User: The target is a cystatin domain-containing protein from Coffea, the coffee genus, and the sequence may cover just one domain. The binder is a 94-residue minibinder.

Target: MQRARRKDPYADFRQYPTNKLADLDLIHNYIRQIKESDGFDVDVYPGRCFAAVYVPRPEFKEPCQLRTDAIEMSQLALAQFNSDNRDSKGVPYEFQGIERVVSYSCNGEIFLITFQAREAETDDIKTFQAKVFDPPGLDEEEEREVMLVRLKEF

Starting binder: GDDGVEEIYKKYKDEFPPEVREMIEDIDDVVENLDESDEYLDKLIKEVVVSAKEMLDEKDIEFVSKYLLMKMKKKLSKEKYEKFKEKYMKLINQ

Backbone model:
């Protein structure tokens, strides 16, 4: 069964003429955000410009399919993190909510999610980053893949 | 001979990083209805150079540069193309 359709990350920007070039200062700031945060902390989008692959997805803040999917992928990533740290006597974390979603298309979609989780023993809230591949849903054997999950460094 | 770059991209498209794929497709879009004014071409050079140098490694910069010049050679007059190429190569090699 195919998953419910999400909005194409580039849909709002493809309807503008390609011959209108973006502001260079905005492009520099956008690229700097990507490089400094490994793509997780991108809060501007320059419109159509070369290599503007990473798209901030503020629609996660309201009920929609993207929000549902981002929560599921965050929970998948957190479960992997908890499982990976069980042998080190690490305390499990419980998902709290999403702080930021960035995505890009790649025969499917890759999500870069910043989310909070509560440390079970201390009730401390920690920030996590997860990179998750969400396949296009044409092959029923393809599953979501957690490519990275980690505590965010400040 | 620059036509091999387009054939390489088409054949190996899925093996390219997303940044390279997006740049190639952006180049194709811009060239489709290219504004040939000097003001537009100068700004285009700057945008491609900034994006390529900040987002791509050296081998991918080389590939994108060859692709851009191939497309511009087909679209621009010989005199405009040589002017474009000279300006582009100066900036991308800085």
């Amino acid at each position: 069964m195919q998953r419910a359709r999400r909005k194409d990350p580039y849909a709002d920007f493809r309807q503008y003429p390609t011959n209108k070039l973006a502001d260079l200062d905005l492009i520099h700031n956008y690229i700097r955000q990507i490089k400094e945060s490994d793509g997780f902390d991108v809060d501007v989008y320059p419109g159509r410009c070369f290599a503007a692959v990473y798209v901030p997805r503020p629609e996660f803040k309201e009920p929609c399919q993207l929000r549902t999917d981002a929560i599921e992928m965050s929970q998948l990533a957190l479960a992997q993190f908890n499982s990976d740290n069980r042998d080190s006597k690490g305390v499990p974390y419980e998902f709290q909510g999403i702080e930021r979603v960035v995505s890009y298309s790649c025969n499917g979609e890759i999500f870069l999610i910043t989310f909070q989780a509560r440390e079970a023993e201390t009730d401390d809230i920690k920030t996590f980053q997860a990179k998750v591949f969400d396949p296009p849903g044409l092959d029923e054997e393809e599953e979501r893949e957690v490519m990275l999950v980690r505590l965010k460094e400040f | 001979g620059d036509d091999g770059v387009e054939e390489i991209y088409k054949k190996y498209k899925d093996e390219f990083p997303p940044e390279v794929r997006e740049m190639i497709e952006d180049i194709d879009d811009v060239v489709e209805n290219l504004d040939e004014s000097d003001e537009y071409l100068d700004k285009l050079i700057k945008e491609v150079v900034v994006s390529a140098k900040e987002m791509l490694d050296e081998k991918d910069i080389e590939f994108v540069s060859k692709y851009l010049l191939m497309k511009m050679k087909k679209k621009l007059s010989k005199e405009k193309y040589e002017k474009f190429k000279e300006k582009y190569m100066k900036l991308i090699n800085q």

Where do they meet?

Model: The site includes target loops around T18 to A22 and R48 to Y54, a helical stretch from L24 to K35, and strand residue Y104. The binder faces it with helices 2 and 3. All structures and outcomes here are computed, with each substitution judged from a modelled interface, so none is a measurement.

User: Each round is compared with the best design so far, the template. What does Y40R do in binder helix 3?

Model: Predicted affinity falls. Y40 rests against target N19 and L21, while the arginine variant has no reliable pose. A flexible, charged chain probably cannot replace the ring's broad surface against leucine.

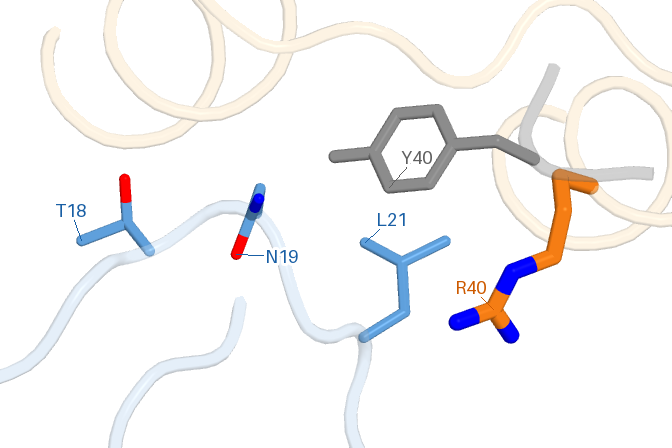
Y40R near target T18, N19 and L21, with the old side chain gray, the new one orange and target residues blue. Dashes in these pictures mark polar contacts in a single prediction; the description keeps to bonds found in a majority of the models.

User: And V30E, in helix 2?

Model: It is expected to be a weaker binder. V30 only grazes target T18, R48 and F50. The variant's placement is uncertain, but glutamate may be too long and polar beside F50.

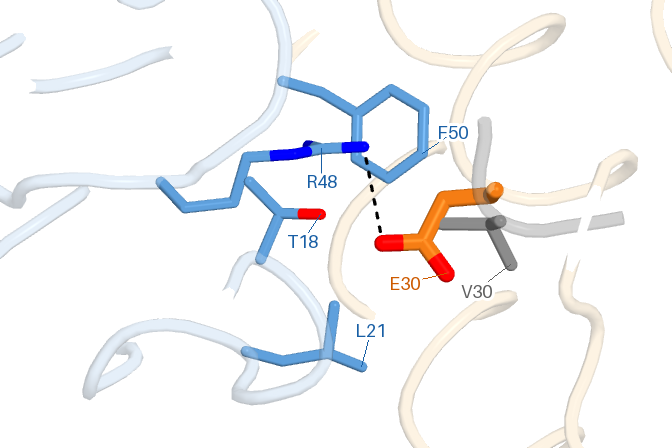
V30E with target T18, L21, R48 and F50.

User: What about K43V in helix 3?

Model: Predicted affinity is lower. K43 lies against target L21, and the model cannot place the variant with confidence. Lysine's long hydrocarbon stem may reach the leucine where valine falls short.

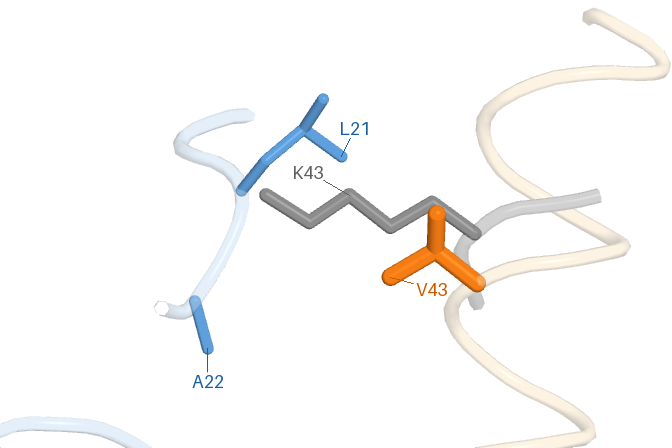
K43V beside target L21 and A22.

User: How does E47F fare, on the same helix?

Model: Predicted affinity rises, and this becomes the template. E47 touches target L21, I27 and F50 and hydrogen-bonds to the A22 backbone. Phenylalanine gives up that bond but keeps the nonpolar contacts and also lies against A22 and L24. Elsewhere, binder P18 reaches target C106, and binder E19 hydrogen-bonds to target Y104. An uncharged residue plausibly suits these greasy surroundings better.

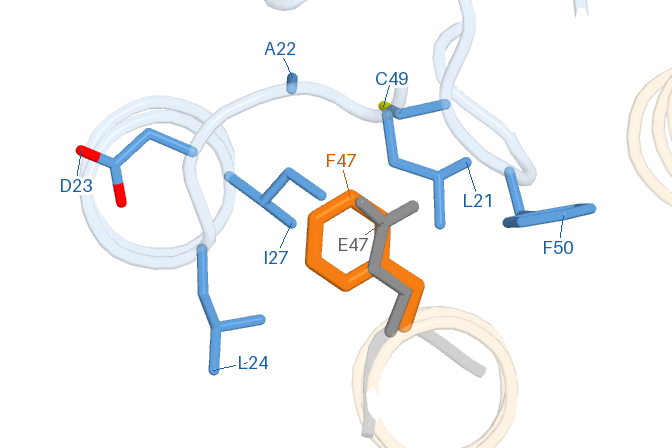
E47F among target L21, A22, D23, L24, I27, C49 and F50.

User: What happens with V30M?

Model: This is a poorer predicted binder. V30 brushes target T18 and F50, and the methionine variant has no dependable pose. Since both glutamate and methionine lose, length may matter here more than polarity.

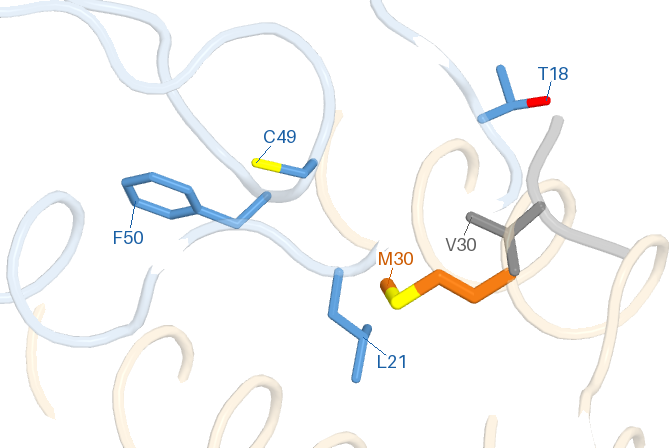
V30M with target T18, L21, C49 and F50.

User: And S51R, in helix 3?

Model: Predicted affinity falls sharply. S51 nestles against target F50 and hydrogen-bonds to its backbone. The arginine variant cannot be positioned reliably, but so close an approach probably leaves no room for a large side chain.

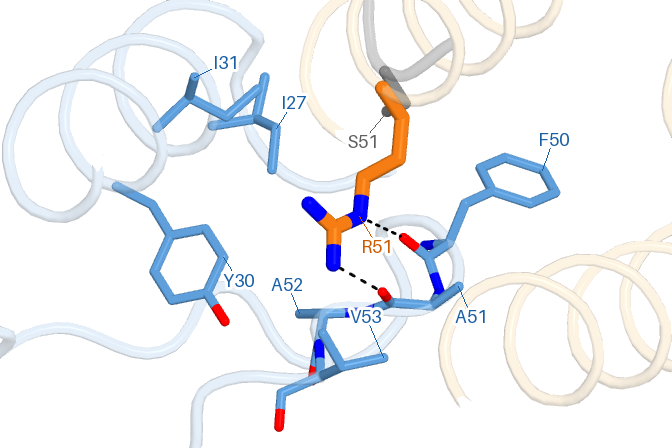
S51R amid target I27, Y30, I31, F50, A51, A52 and V53.

User: What does V48W do, a turn earlier?

Model: It is expected to be a weaker binder. V48 also contacts target F50, and with tryptophan the pose is uncertain. The bulky indole may crowd a ring that valine fits neatly.

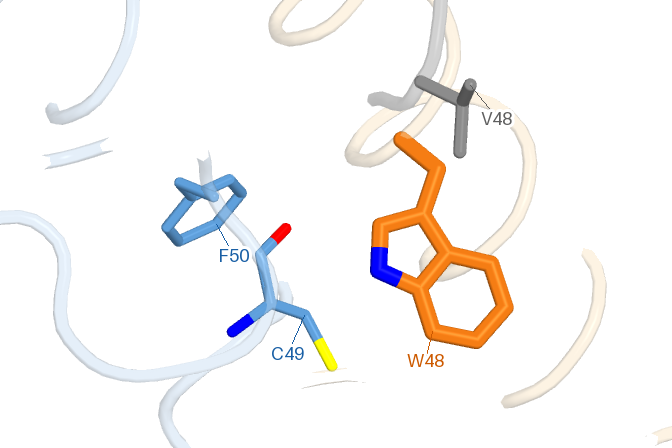
V48W next to target C49 and F50.

User: How about E22K in helix 2?

Model: Predicted affinity is higher, so K22 joins F47 in the template. Lysine keeps glutamate's contacts with target A51 and V53 and adds target Y10. Binder D29 also meets target R48, while binder M23 loses target A51. Lysine's reach probably helps, and a positive charge can sit favorably near an aromatic ring.

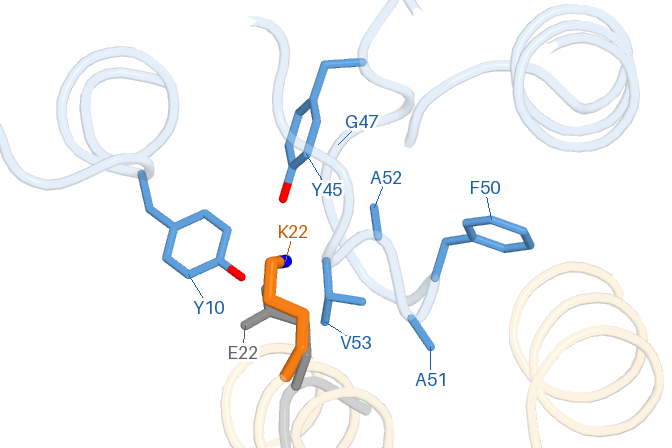
E22K with target Y10, Y45, G47, F50, A51, A52 and V53.

User: What about D26N, one turn along?

Model: That is a much poorer predicted binder. D26 lies against target R48. Asparagine instead touches target F50 and hydrogen-bonds to the C49 backbone, and binder E19 loses a contact with target Y104. The side chains are similar in size, so the likely cost is losing a negative charge beside arginine.

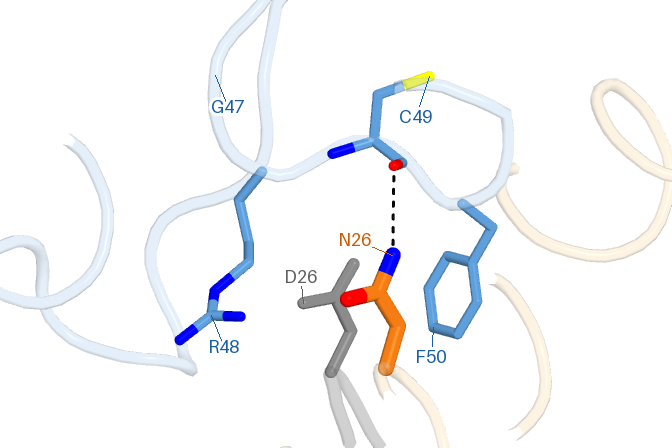
D26N alongside target G47, R48, C49 and F50.

User: And D35S, in the loop between helices 2 and 3?

Model: Predicted affinity is lower. Either residue only skims target N19, and binder Y40 and K43 even gain hydrogen bonds to the backbone of target T18 and L21, respectively. The contacts do not explain the loss.

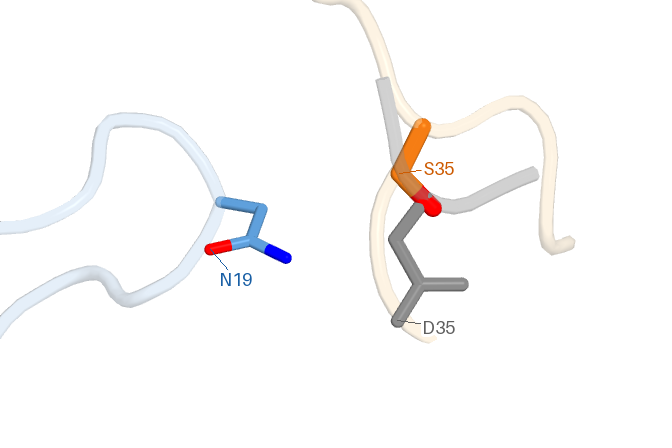
D35S near target N19.

User: What does E54K do in helix 3?

Model: It is expected to be a far weaker binder. E54 touches target I31 and forms a salt bridge with target K35. Lysine keeps the I31 contact, and binder M55 gains one, but the bridge disappears. Placing like charges together probably adds to the penalty.

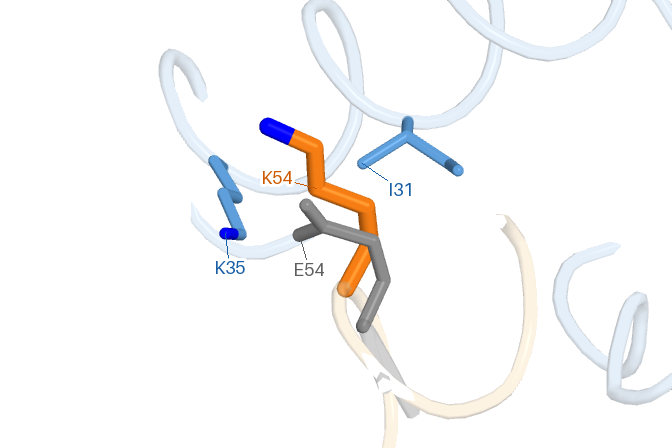
E54K with target I31 and K35.

User: How does R21I fare in helix 2?

Model: Predicted affinity is about the same, and the template stays. R21 just grazes target C106, while isoleucine makes no lasting target contact, so there seems little to lose.

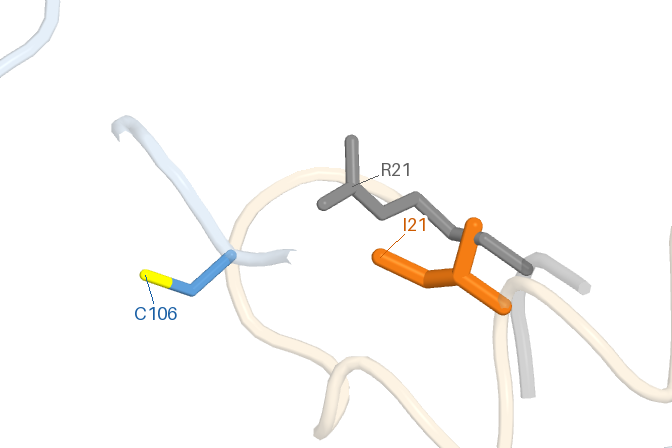
R21I near target C106.

User: What about D35Y, back in the loop?

Model: Predicted affinity is much lower. Tyrosine makes fuller contact with target N19, and binder M55 meets target I31. However, binder P18 loses target C106, and binder E19 loses target A51 and its hydrogen bond to Y104. Given the serine result too, aspartate may help shape the binder's loop, though the contacts cannot show that.

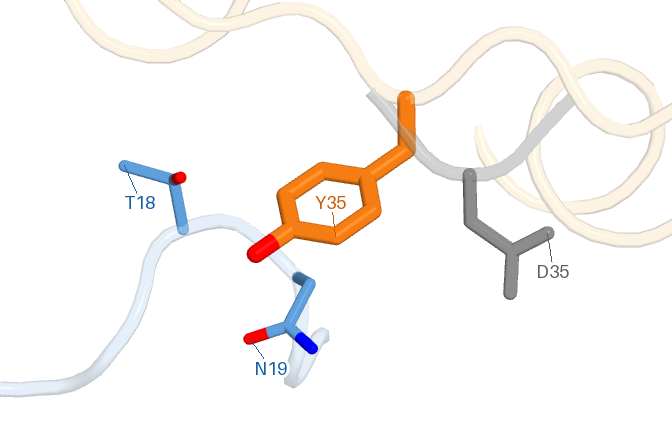
D35Y beside target T18 and N19.

User: And D29H, in helix 2?

Model: Predicted affinity falls steeply. D29 forms a salt bridge with target R48 and a backbone hydrogen bond with target T18. Histidine merely rests against T18, and the shifts at binder P18, E19 and M55 from the previous round recur. As with D26N, R48 appears to favor an acidic neighbor.

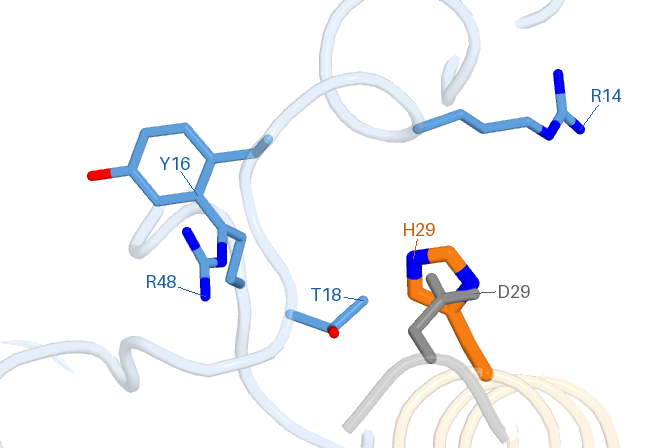
D29H with target R14, Y16, T18 and R48.

User: What happens with K22N?

Model: It is a poorer predicted binder. Asparagine keeps target V53 but loses Y10 and A51. Binder D26 gains a hydrogen bond to the target F50 backbone and binder D29 settles against target T18, without making up the difference. Neither glutamate nor asparagine reaches Y10, which may explain lysine's advantage.

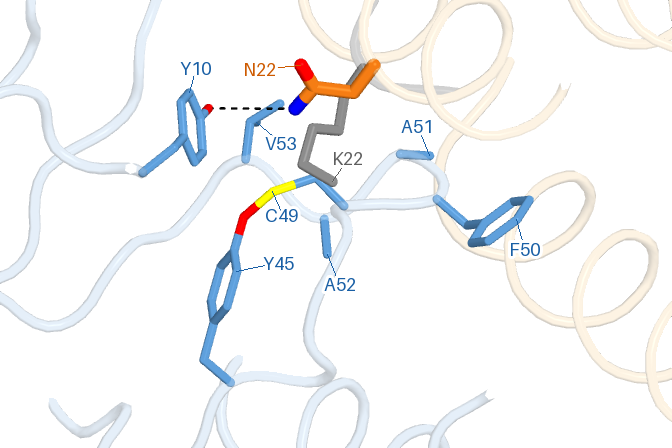
K22N among target Y10, Y45, C49, F50, A51, A52 and V53.

User: How about F47N?

Model: Predicted affinity rises substantially, and N47 replaces F47 in the template. Phenylalanine spreads over target L21 through L24 and I27. Asparagine touches I27 and F50 and restores the hydrogen bond to the A22 backbone. Binder D26 and S51 gain hydrogen bonds to the backbone of target F50 and C49, respectively, although binder E19 lets go of target Y104. The small amide probably offers the best of both predecessors, bonding to backbone without glutamate's charge or phenylalanine's bulk.

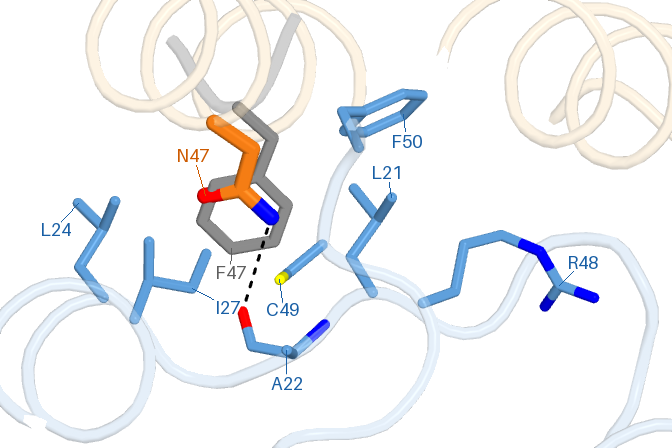
F47N with target L21, A22, L24, I27, R48, C49 and F50.

User: What does Y40Q do?

Model: It is expected to be a weaker binder. Y40 covers target N19 and L21 and hydrogen-bonds to the N19 backbone, whereas glutamine only brushes N19. Binder K43 gains a salt bridge to target D23 and binder N47 meets target L21, but binder D26 loses its hold on target R48 and F50, and binder D29 its bond to target T18. Together with Y40R, this suggests the ring steadies this part of the interface.

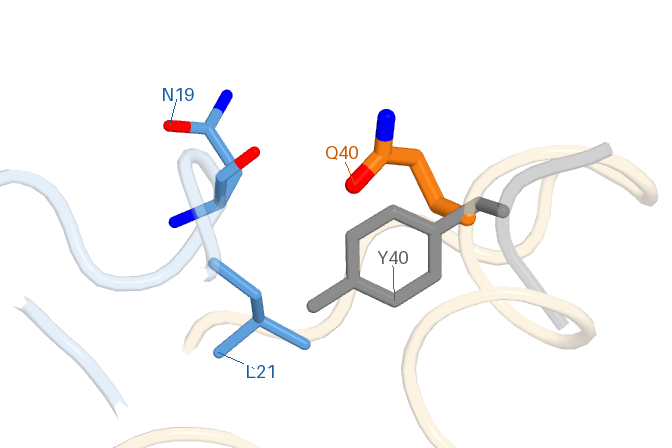
Y40Q beside target N19 and L21.

User: And R21Y?

Model: Predicted affinity is essentially unchanged, so the template keeps arginine. R21 skims target C106 and N107, and tyrosine has no persistent target contact. A salt bridge appears between binder K43 and target D23, with no clear benefit. Position 21 looks peripheral, as it does with isoleucine.

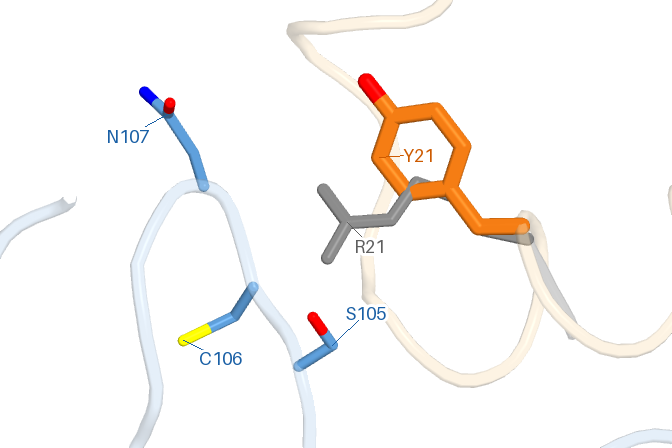
R21Y near target S105, C106 and N107.

User: Which design comes out best overall?

Model: The one carrying E22K and E47N, the latter reached by way of phenylalanine. Its predicted affinity is much higher than the starting binder's, and its interface is modelled with confidence.

Final binder: GDDGVEEIYKKYKDEFPPEVRKMIEDIDDVVENLDESDEYLDKLIKNVVVSAKEMLDEKDIEFVSKYLLMKMKKKLSKEKYEKFKEKYMKLINQ

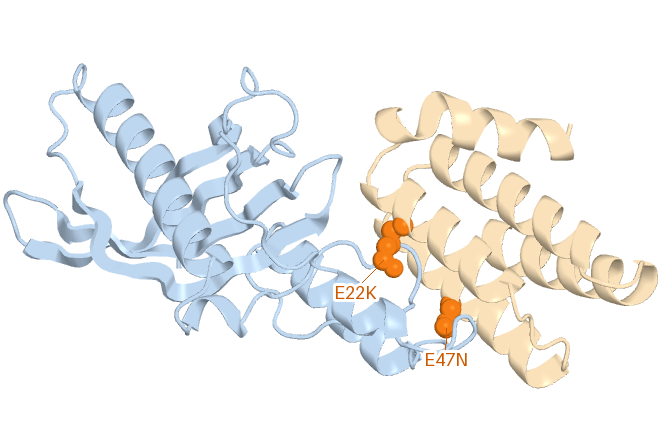
The final complex, with the target pale blue, the binder pale orange and side chains that differ from the start as orange spheres.

User: What does this target want from a binder?

Model: The predictions favor a snug fit around target F50. Binder M23, I27, V30, L44 and V48 supply nonpolar surface there, though only positions 30 and 48 are probed, and both prefer valine to the larger residues tried. Small, neutral hydrogen-bonding residues suit positions 47 and 51, where asparagine and serine reach the backbone of target A22 and C49.

Around that center, the predictions favor acids at binder 26 and 29 for target R48, and at 54 for target K35. They also favor lysine at 22 to reach target Y10, tyrosine at 40 and lysine at 43 against target L21, and aspartate at 35, for less clear reasons. Binder position 21 tolerates both replacements tried.

The changes to avoid are added bulk at 30, 48 or 51, loss of those acids, loss of the ring at 40, and shorter side chains at 22 or 43. In these models, a side chain's size and charge matter more than simply touching more of the target.